The target is a DUF4258 domain-containing protein from Ralstonia, and the sequence used here may be a single domain of it. Its binding site combines a stretch of β-strands, where hydrophobic and charged side chains lie together, with the loops around them.

Target sequence: MNKLITTIIFALLFIPQRHTMAAGKLVNEISATKKPERFKPNRVDNIVKKYITEGISKSTAKEILASEGFKVTEEETRQPIPDCPDCESSVVVGRYDHKPILSLVYDYGIAIEIGFRNGNVAVVRGWYVKNTY

The starting design is a helical minibinder of 69 residues: MEELLEKYFDEMERAAKEKTEEEAEAYKEALLQEIAAKHPELSEADQAEFRSALNFVPFQHFGNFQYLN

Predicted structure:
């Protein structure tokens, strides 16, 4: 019984990785946490901070997110990021959406917002979400 | 309470697909006013939960992180 369960879990981990682009360590660590409910995201700031350290440059933060498989954009905010009233108005956004191999729709996603002070990471916000498509 | 939340969440999902961001924001505020008026039994915490849930829809659809502030 335990051997069968272990074998199935192990095979599932290897098979998806062989058939799809492998998720990076950040995505994998977030995906291993509790699945979010439909109506609200789970905050994952503490996990993101392990990979996007305060004080690194904007270009380094963007490179890390891109290497982890995120779609990375730079955007302007209308209001300061919470907890950083002196942050720059420009933010870096990372989006990652998971599509199961046999699905036409995305089931879960990760959204990351990074704020900067003097060109260096000052605040990181992360959400693990159930997609609403 | 969960059935009610699902109803208004579904309404907001439909609105986000059919409306511009500005129109959807106005509709969201109208839904929140309706919830407060029709369901006086809801606590302030429950009403905040409705606002957070309804904000999640336009965040997902339009990509504006300000909805999560």
């Amino acid at each position: 019984m335990n051997k069968l369960i272990t074998t199935i879990i192990f095979a599932l981990l290897f098979i998806p990785q062989r058939h799809t682009m492998a998720a990076g360590k950040l995505v994998n660590e977030i995906s291993a946490t509790k699945k979010p409910e439909r109506f609200k995201p789970n905050r994952v700031d503490n996990i993101v901070k392990k990979y996007i350290t305060e004080g690194i440059s904007k270009s380094t933060a963007k490179e890390i997110l891109a290497s982890e498989g995120f779609k990375v954009t730079e955007e302007e905010t209308r209001q300061p990021i919470p907890d950083c009233p002196d942050c720059e108005s420009s933010v870096v956004v990372g989006r990652y959406d998971h599509k199961p191999i046999l699905s036409l729709v995305y089931d879960y996603g990760i959204a990351i917002e990074i704020g900067f002070r003097n060109g260096n990471v000052a605040v990181v916000r992360g959400w693990y979400v159930k997609n609403t498509y | 309470m969960e059935e009610l939340l699902e109803k208004y969440f579904d309404e907001m999902e439909r609105a986000a697909k059919e409306k511009t961001e500005e129109e959807a924001e106005a509709y969201k505020e109208a839904l929140l006013q309706e919830i407060a008026a029709k369901h006086p039994e809801l606590s302030e915490a429950d009403q905040a939960e409705f606002r957070s849930a309804l904000n999640f829809v336009p965040f997902q659809h339009f990509g504006n992180f300000q909805y999560l502030n």

All structures and binding outcomes described here are computed predictions, and none comes from a measurement at the bench.

At the start, binder helix 1 lies along a target loop. Its L5, E6 and F9 rest against target F39, while its E6, D10 and E13 form salt bridges with target R38. On helix 3, binder F56 sits among target F39, P41 and V129. The binder ends in a loop that lays F65 across the strands, L68 against target W127 and N69 beside target P82 and R125.

Each round applies edits to the template, meaning the best design so far. Edits always refer to binder residues, and target residues are labelled as such.

Round 1 tries E6R/F65Y, which underperforms the template in silico. The complex is no longer predicted with confidence, so the explanation must be inferred from the old contacts. E6R puts a positive charge beside its former partner, target R38, and F65Y adds a hydroxyl to a ring lying against target V93, A111, I112, E113 and W127. Either could be responsible.

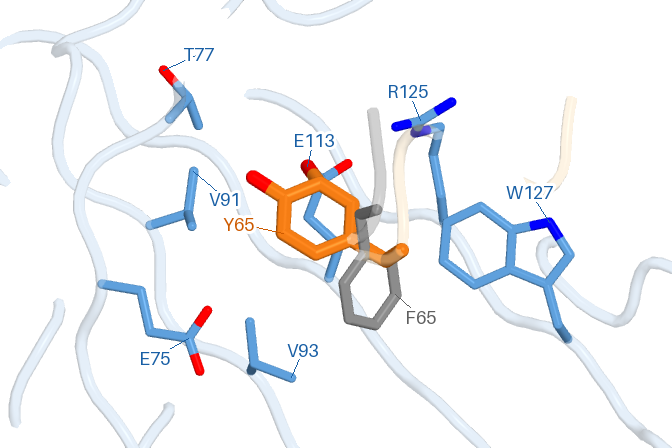
F65Y is shown near target V93, E113 and W127, with the old side chain in gray, the new one in orange and target residues in blue. Dashes in these pictures mark polar contacts in a single prediction; the text goes by what most predictions agree on, which may be fewer bonds.

In round 2, F9Q/F59Y/Q66D underperforms in silico by a wide margin, with no reliable placement of the binder. F9 lies against target R38, F39 and T132, and glutamine would offer them much less nonpolar surface. However, F59 grazes target R95 and A111, and Q66 hydrogen bonds to the backbone of target Q79, so those edits may contribute too.

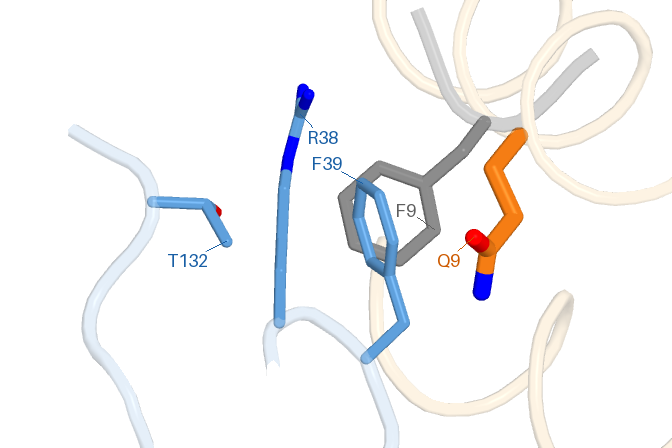
F9Q is shown with target R38, F39 and T132.

Round 3 pairs E6Y/F56Q and heavily underperforms in silico. The binding geometry becomes uncertain. Tyrosine cannot replace the salt bridge from E6 to target R38, and a polar amide at position 56 is probably a poor match for the hydrophobic patch of target F39, P41 and V129.

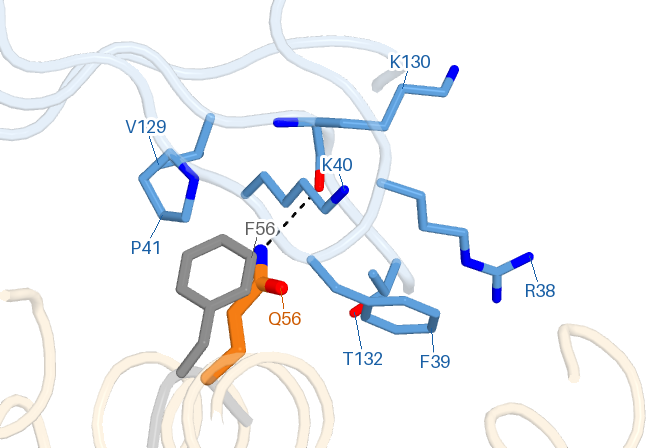
F56Q appears among target F39, P41 and V129.

With F56K/F59L/F65V, round 4 also underperforms badly in silico and yields no trustworthy arrangement. Three aromatic rings disappear at once. Lysine brings a charge to the hydrophobic patch, and valine is probably too short to span the strands as F65 does.

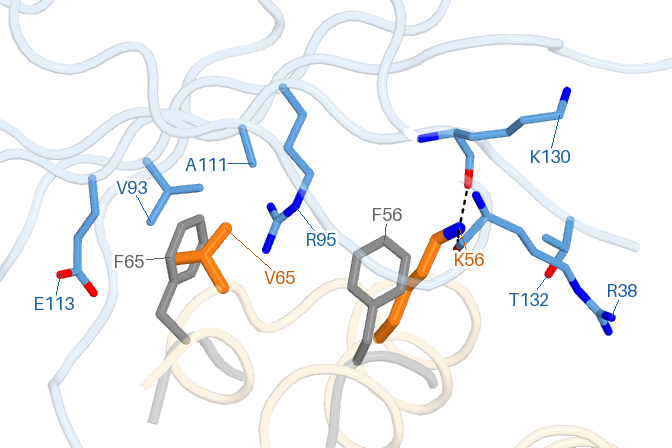
F65V and F56K are drawn with target R38, V93, A111, E113 and K130.

E13L/G63S, in round 5, underperforms in silico, and its contacts cannot be read with confidence. Leucine gives up the salt bridge from E13 to target R38. G63 only brushes target E75, but glycine can adopt backbone angles that are costly for other residues, so serine might disturb the binder's loop.

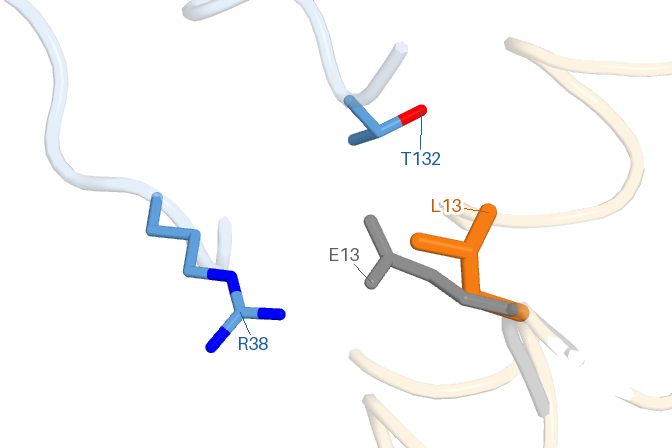
E13L is shown beside target R38 and T132, with the variant superimposed on the template's pose.

Round 6 introduces A24L/Q60L, which outperforms the template in silico. Position 24, on helix 2, has no consistent target contact before or after. On helix 3, Q60L gives up a hydrogen bond to the backbone of target K130 but stays against target T132, and nearby the backbone of binder G63 gains a hydrogen bond to target R95. The leucines may help settle the helices and the adjoining loop, though neither can be credited alone. Both are carried forward in the new template.

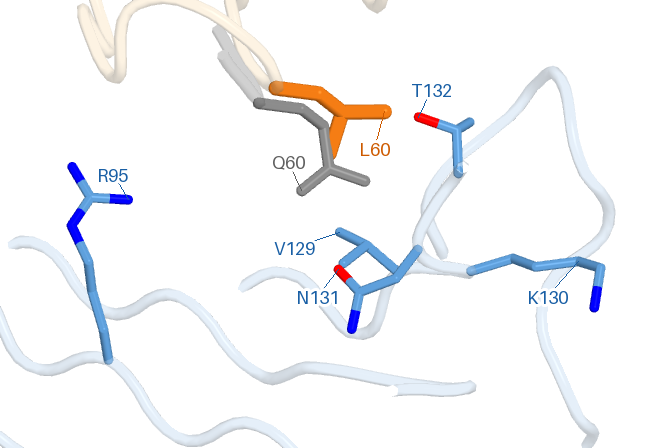
Q60L is shown with target R95, K130 and T132.

Round 7 applies E6Y/F65E to this template and underperforms sharply in silico, leaving the binder's position unresolved. E6 had been resting on target F39. At position 65, glutamate replaces a broad hydrophobic contact with a negative charge close to target E113, which plausibly adds repulsion to the loss of packing.

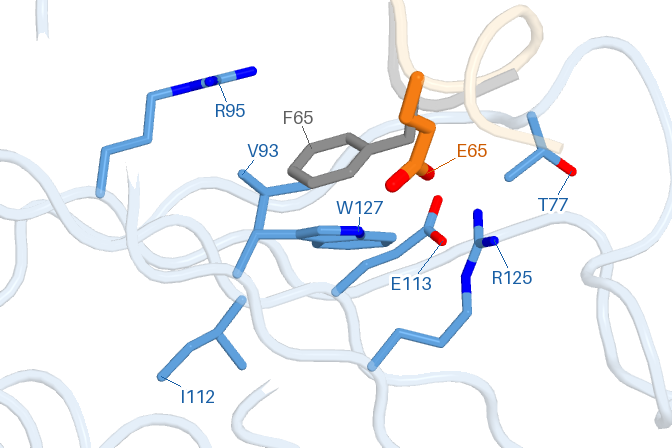
F65E, overlaid on the template's pose, appears with target V93, R95, E113 and W127.

For E6Q/L68H in round 8, the result is a large underperformance in silico. Position 6 trades its contact with target F39 for a hydrogen bond to target R38, while H68 stays on target W127 and adds a backbone hydrogen bond to it. Despite other new contacts, binder G63 loses its bond to target R95, and binder F65 loses touch with target I112. Extra hydrogen bonds need not improve a design, perhaps because polar groups must shed water to form them.

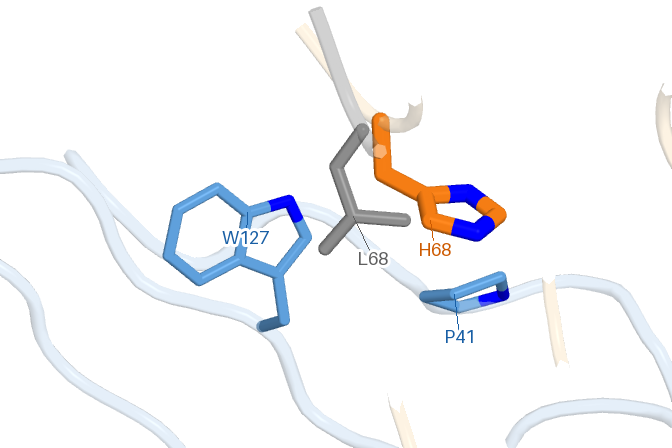
L68H is drawn beside target P41 and W127.

Round 9, E2T/F9D/N69Y, strongly underperforms in silico. T2 loses a faint contact with target F39. D9 still touches target R38 and F39 and gains a salt bridge to the arginine, while Y69 exchanges a hydrogen bond to target R125 for one to target E113. The bond from binder G63 to target R95 again disappears. The new salt bridge apparently cannot offset the other changes, which include losing the ring at position 9.

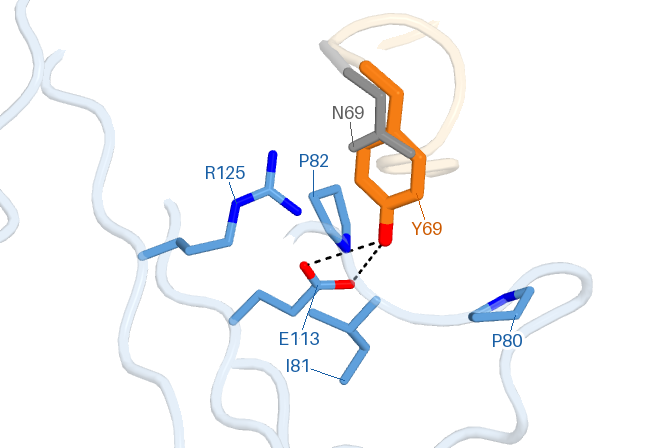
N69Y is shown with target P82, E113 and R125.

The edits of round 10, E6F/E13D/L68V, underperform in silico by a long way. F6 lies against target R38 and F39, and V68 still reaches target W127. D13, however, loses both the salt bridge to target R38 and the hydrogen bond to target T132, which suggests that reach matters here as well as charge. Binder F59 and N64 gain contacts, but binder F9, G63 and F65 each lose one.

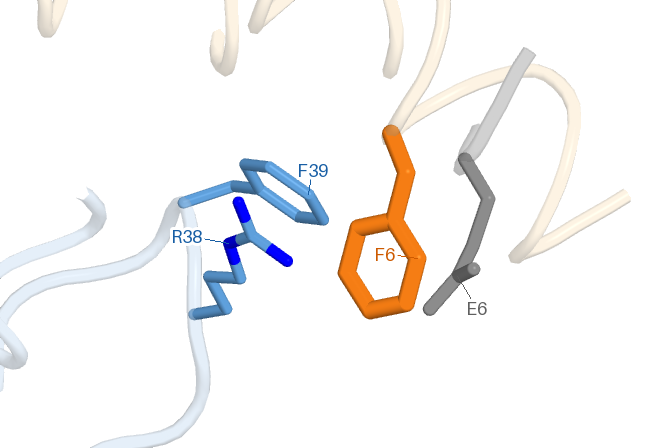
E6F appears next to target R38 and F39.

Round 11 combines E6S/F9L/F56K and underperforms severely in silico, with no dependable model of the complex. All three original side chains touch target F39. Shrinking two and putting a charge on the third probably dismantles the cluster around that ring.

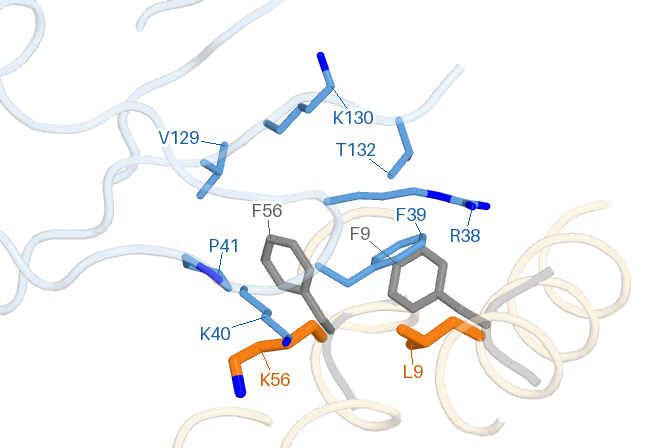
F56K and F9L are shown with target R38, F39, P41 and V129.

In round 12, E2D/Q66L underperforms in silico. D2 no longer grazes target F39, and L66 keeps contact with target Q79 but not target R78. Helix 3 gains some contacts, while the binder's loop loses its links to target R95, I112 and P82. The losses along the loop seem to outweigh the gains.

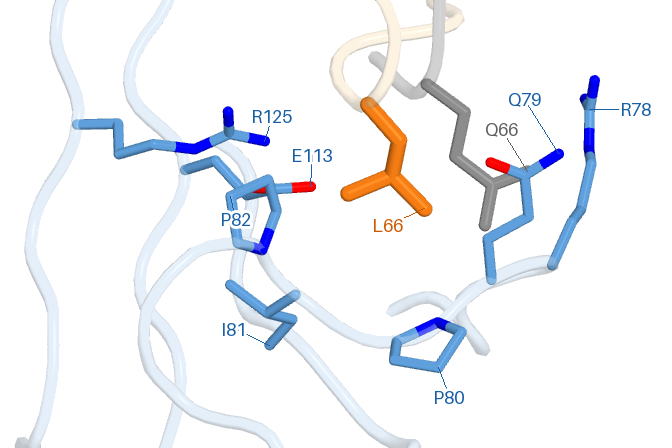
Q66L is drawn with target R78, Q79 and P82.

F9Q/N69E, in round 13, greatly underperforms in silico, and the binder cannot be placed reliably. Glutamine again removes the ring that meets target R38 and F39. Glutamate at position 69 might look like a natural partner for target R125, but any such benefit fails to show in this combination.

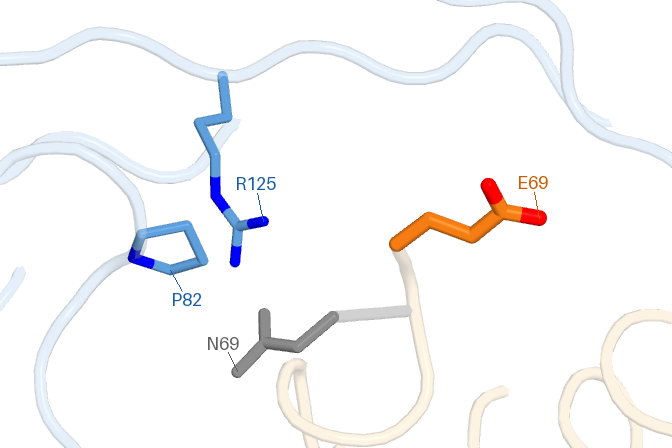
N69E is shown beside target P82 and R125.

Round 14 brings E2K/A15Q/P58Q, which outperforms the template in silico by a wide margin. Direct contacts explain little: K2 only skims target F39, as E2 did, and positions 15 and 58 have no lasting target contact. Elsewhere, binder F59 now packs against target A111. Proline lacks the backbone NH that a helix uses for hydrogen bonding, so replacing P58 may steady helix 3, although no variant isolates that edit. All three edits join the template.

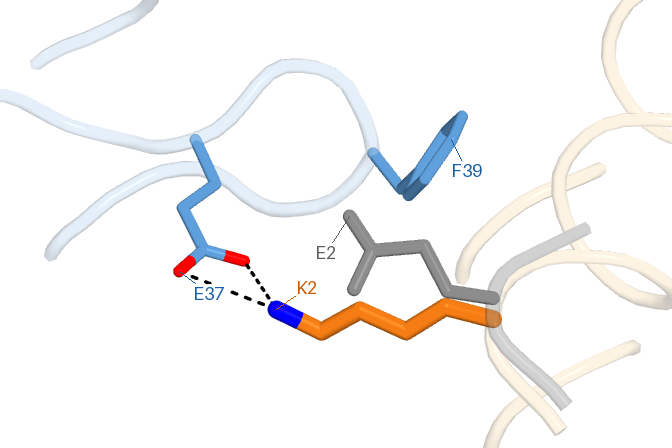
E2K appears with target E37 and F39.

Round 15 tests A53T/Q66M and performs about level with the template in silico. On helix 3, T53 is as marginal to target F39 as alanine was. M66 preserves the contacts with target R78 and Q79, perhaps because it is long and unbranched like glutamine. Binder F65 gains a backbone hydrogen bond to target R125 without clear benefit, and the template is unchanged.

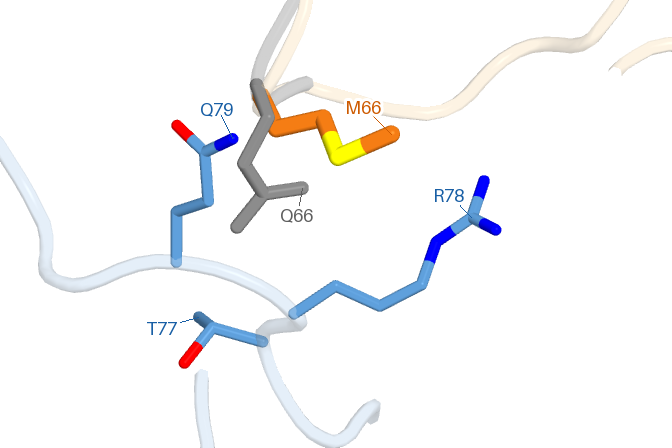
Q66M is shown with target T77, R78 and Q79.

With E6D/F65L, round 16 underperforms in silico. D6 keeps both the salt bridge to target R38 and the contact with target F39. L65 holds on to target V93, E113 and W127 but misses target A111 and I112. Binder Q66 picks up contacts, yet the smaller footprint on the strands is the likeliest explanation for the result.

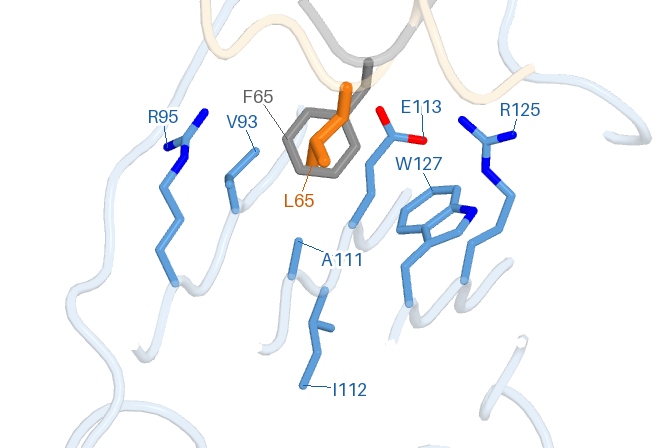
F65L is drawn among target V93, A111, I112, E113 and W127.

Q66H/N69I, in round 17, underperforms in silico. H66 touches target Q79 but loses target R78. I69 leaves target P82, and its side chain cannot hydrogen bond to target R125. Both edits thin the contacts of the binder's loop, so either may be at fault.

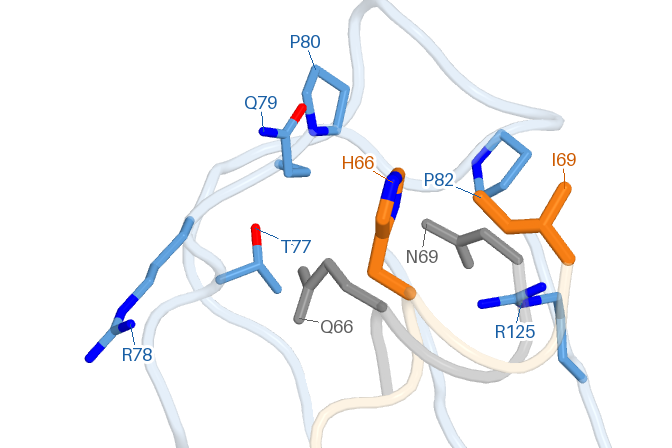
N69I and Q66H appear with target R78, Q79, P82 and R125.

Round 18 makes L5Y/E21I/L68Q and underperforms drastically in silico, leaving the docking in doubt. In the template, L5 rests on target F39, E21 on helix 2 forms a salt bridge with target R78, and L68 lies against target W127. Added bulk, lost charge and added polarity, respectively, could each disrupt these contacts.

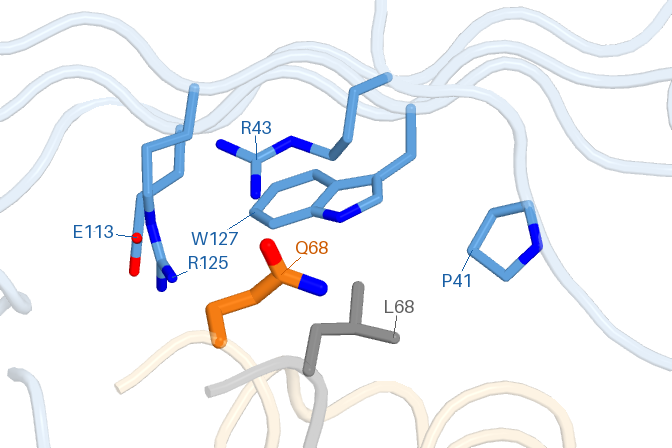
L68Q is shown near target P41, R43 and W127, with the variant superimposed on the template's pose.

The best design overall is the template from round 14, which carries E2K/A15Q/A24L/P58Q/Q60L. It far outperforms the starting design in silico, and its interface is predicted with confidence.

Its sequence is: MKELLEKYFDEMERQAKEKTEEELEAYKEALLQEIAAKHPELSEADQAEFRSALNFVQFLHFGNFQYLN

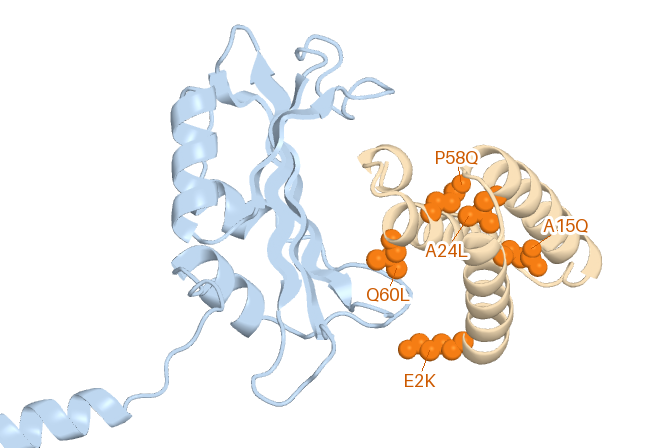
The whole complex is shown with the target in pale blue, the binder in pale orange and the side chains that differ from the start as orange spheres.

The predictions favor a binder with two hydrophobic anchoring regions. One surrounds target F39 with phenylalanines at binder positions 9 and 56, supported by L5. Beside it, binder E6, D10 and E13 supply negative charge for target R38, and the length of glutamate appears useful at position 13. The other region covers the strands, with phenylalanine at binder position 65 and leucine at 68 against target W127.

Around these anchors, the favored design keeps G63, whose backbone bonds to target R95, along with N69 for target R125 and E21 for target R78. Position 66 appears to suit a long, unbranched side chain, glutamine or methionine, that reaches both target R78 and Q79.

The predictions disfavor sets of edits that make the anchors smaller, polar or charged, or that remove the acids around target R38, even when new polar contacts appear. Because edits always come in groups, these preferences remain inferences. The gains in predicted binding come from leaving the anchors intact and editing positions at the edge of the interface or away from it, with helix-friendly residues that may hold those anchors in place.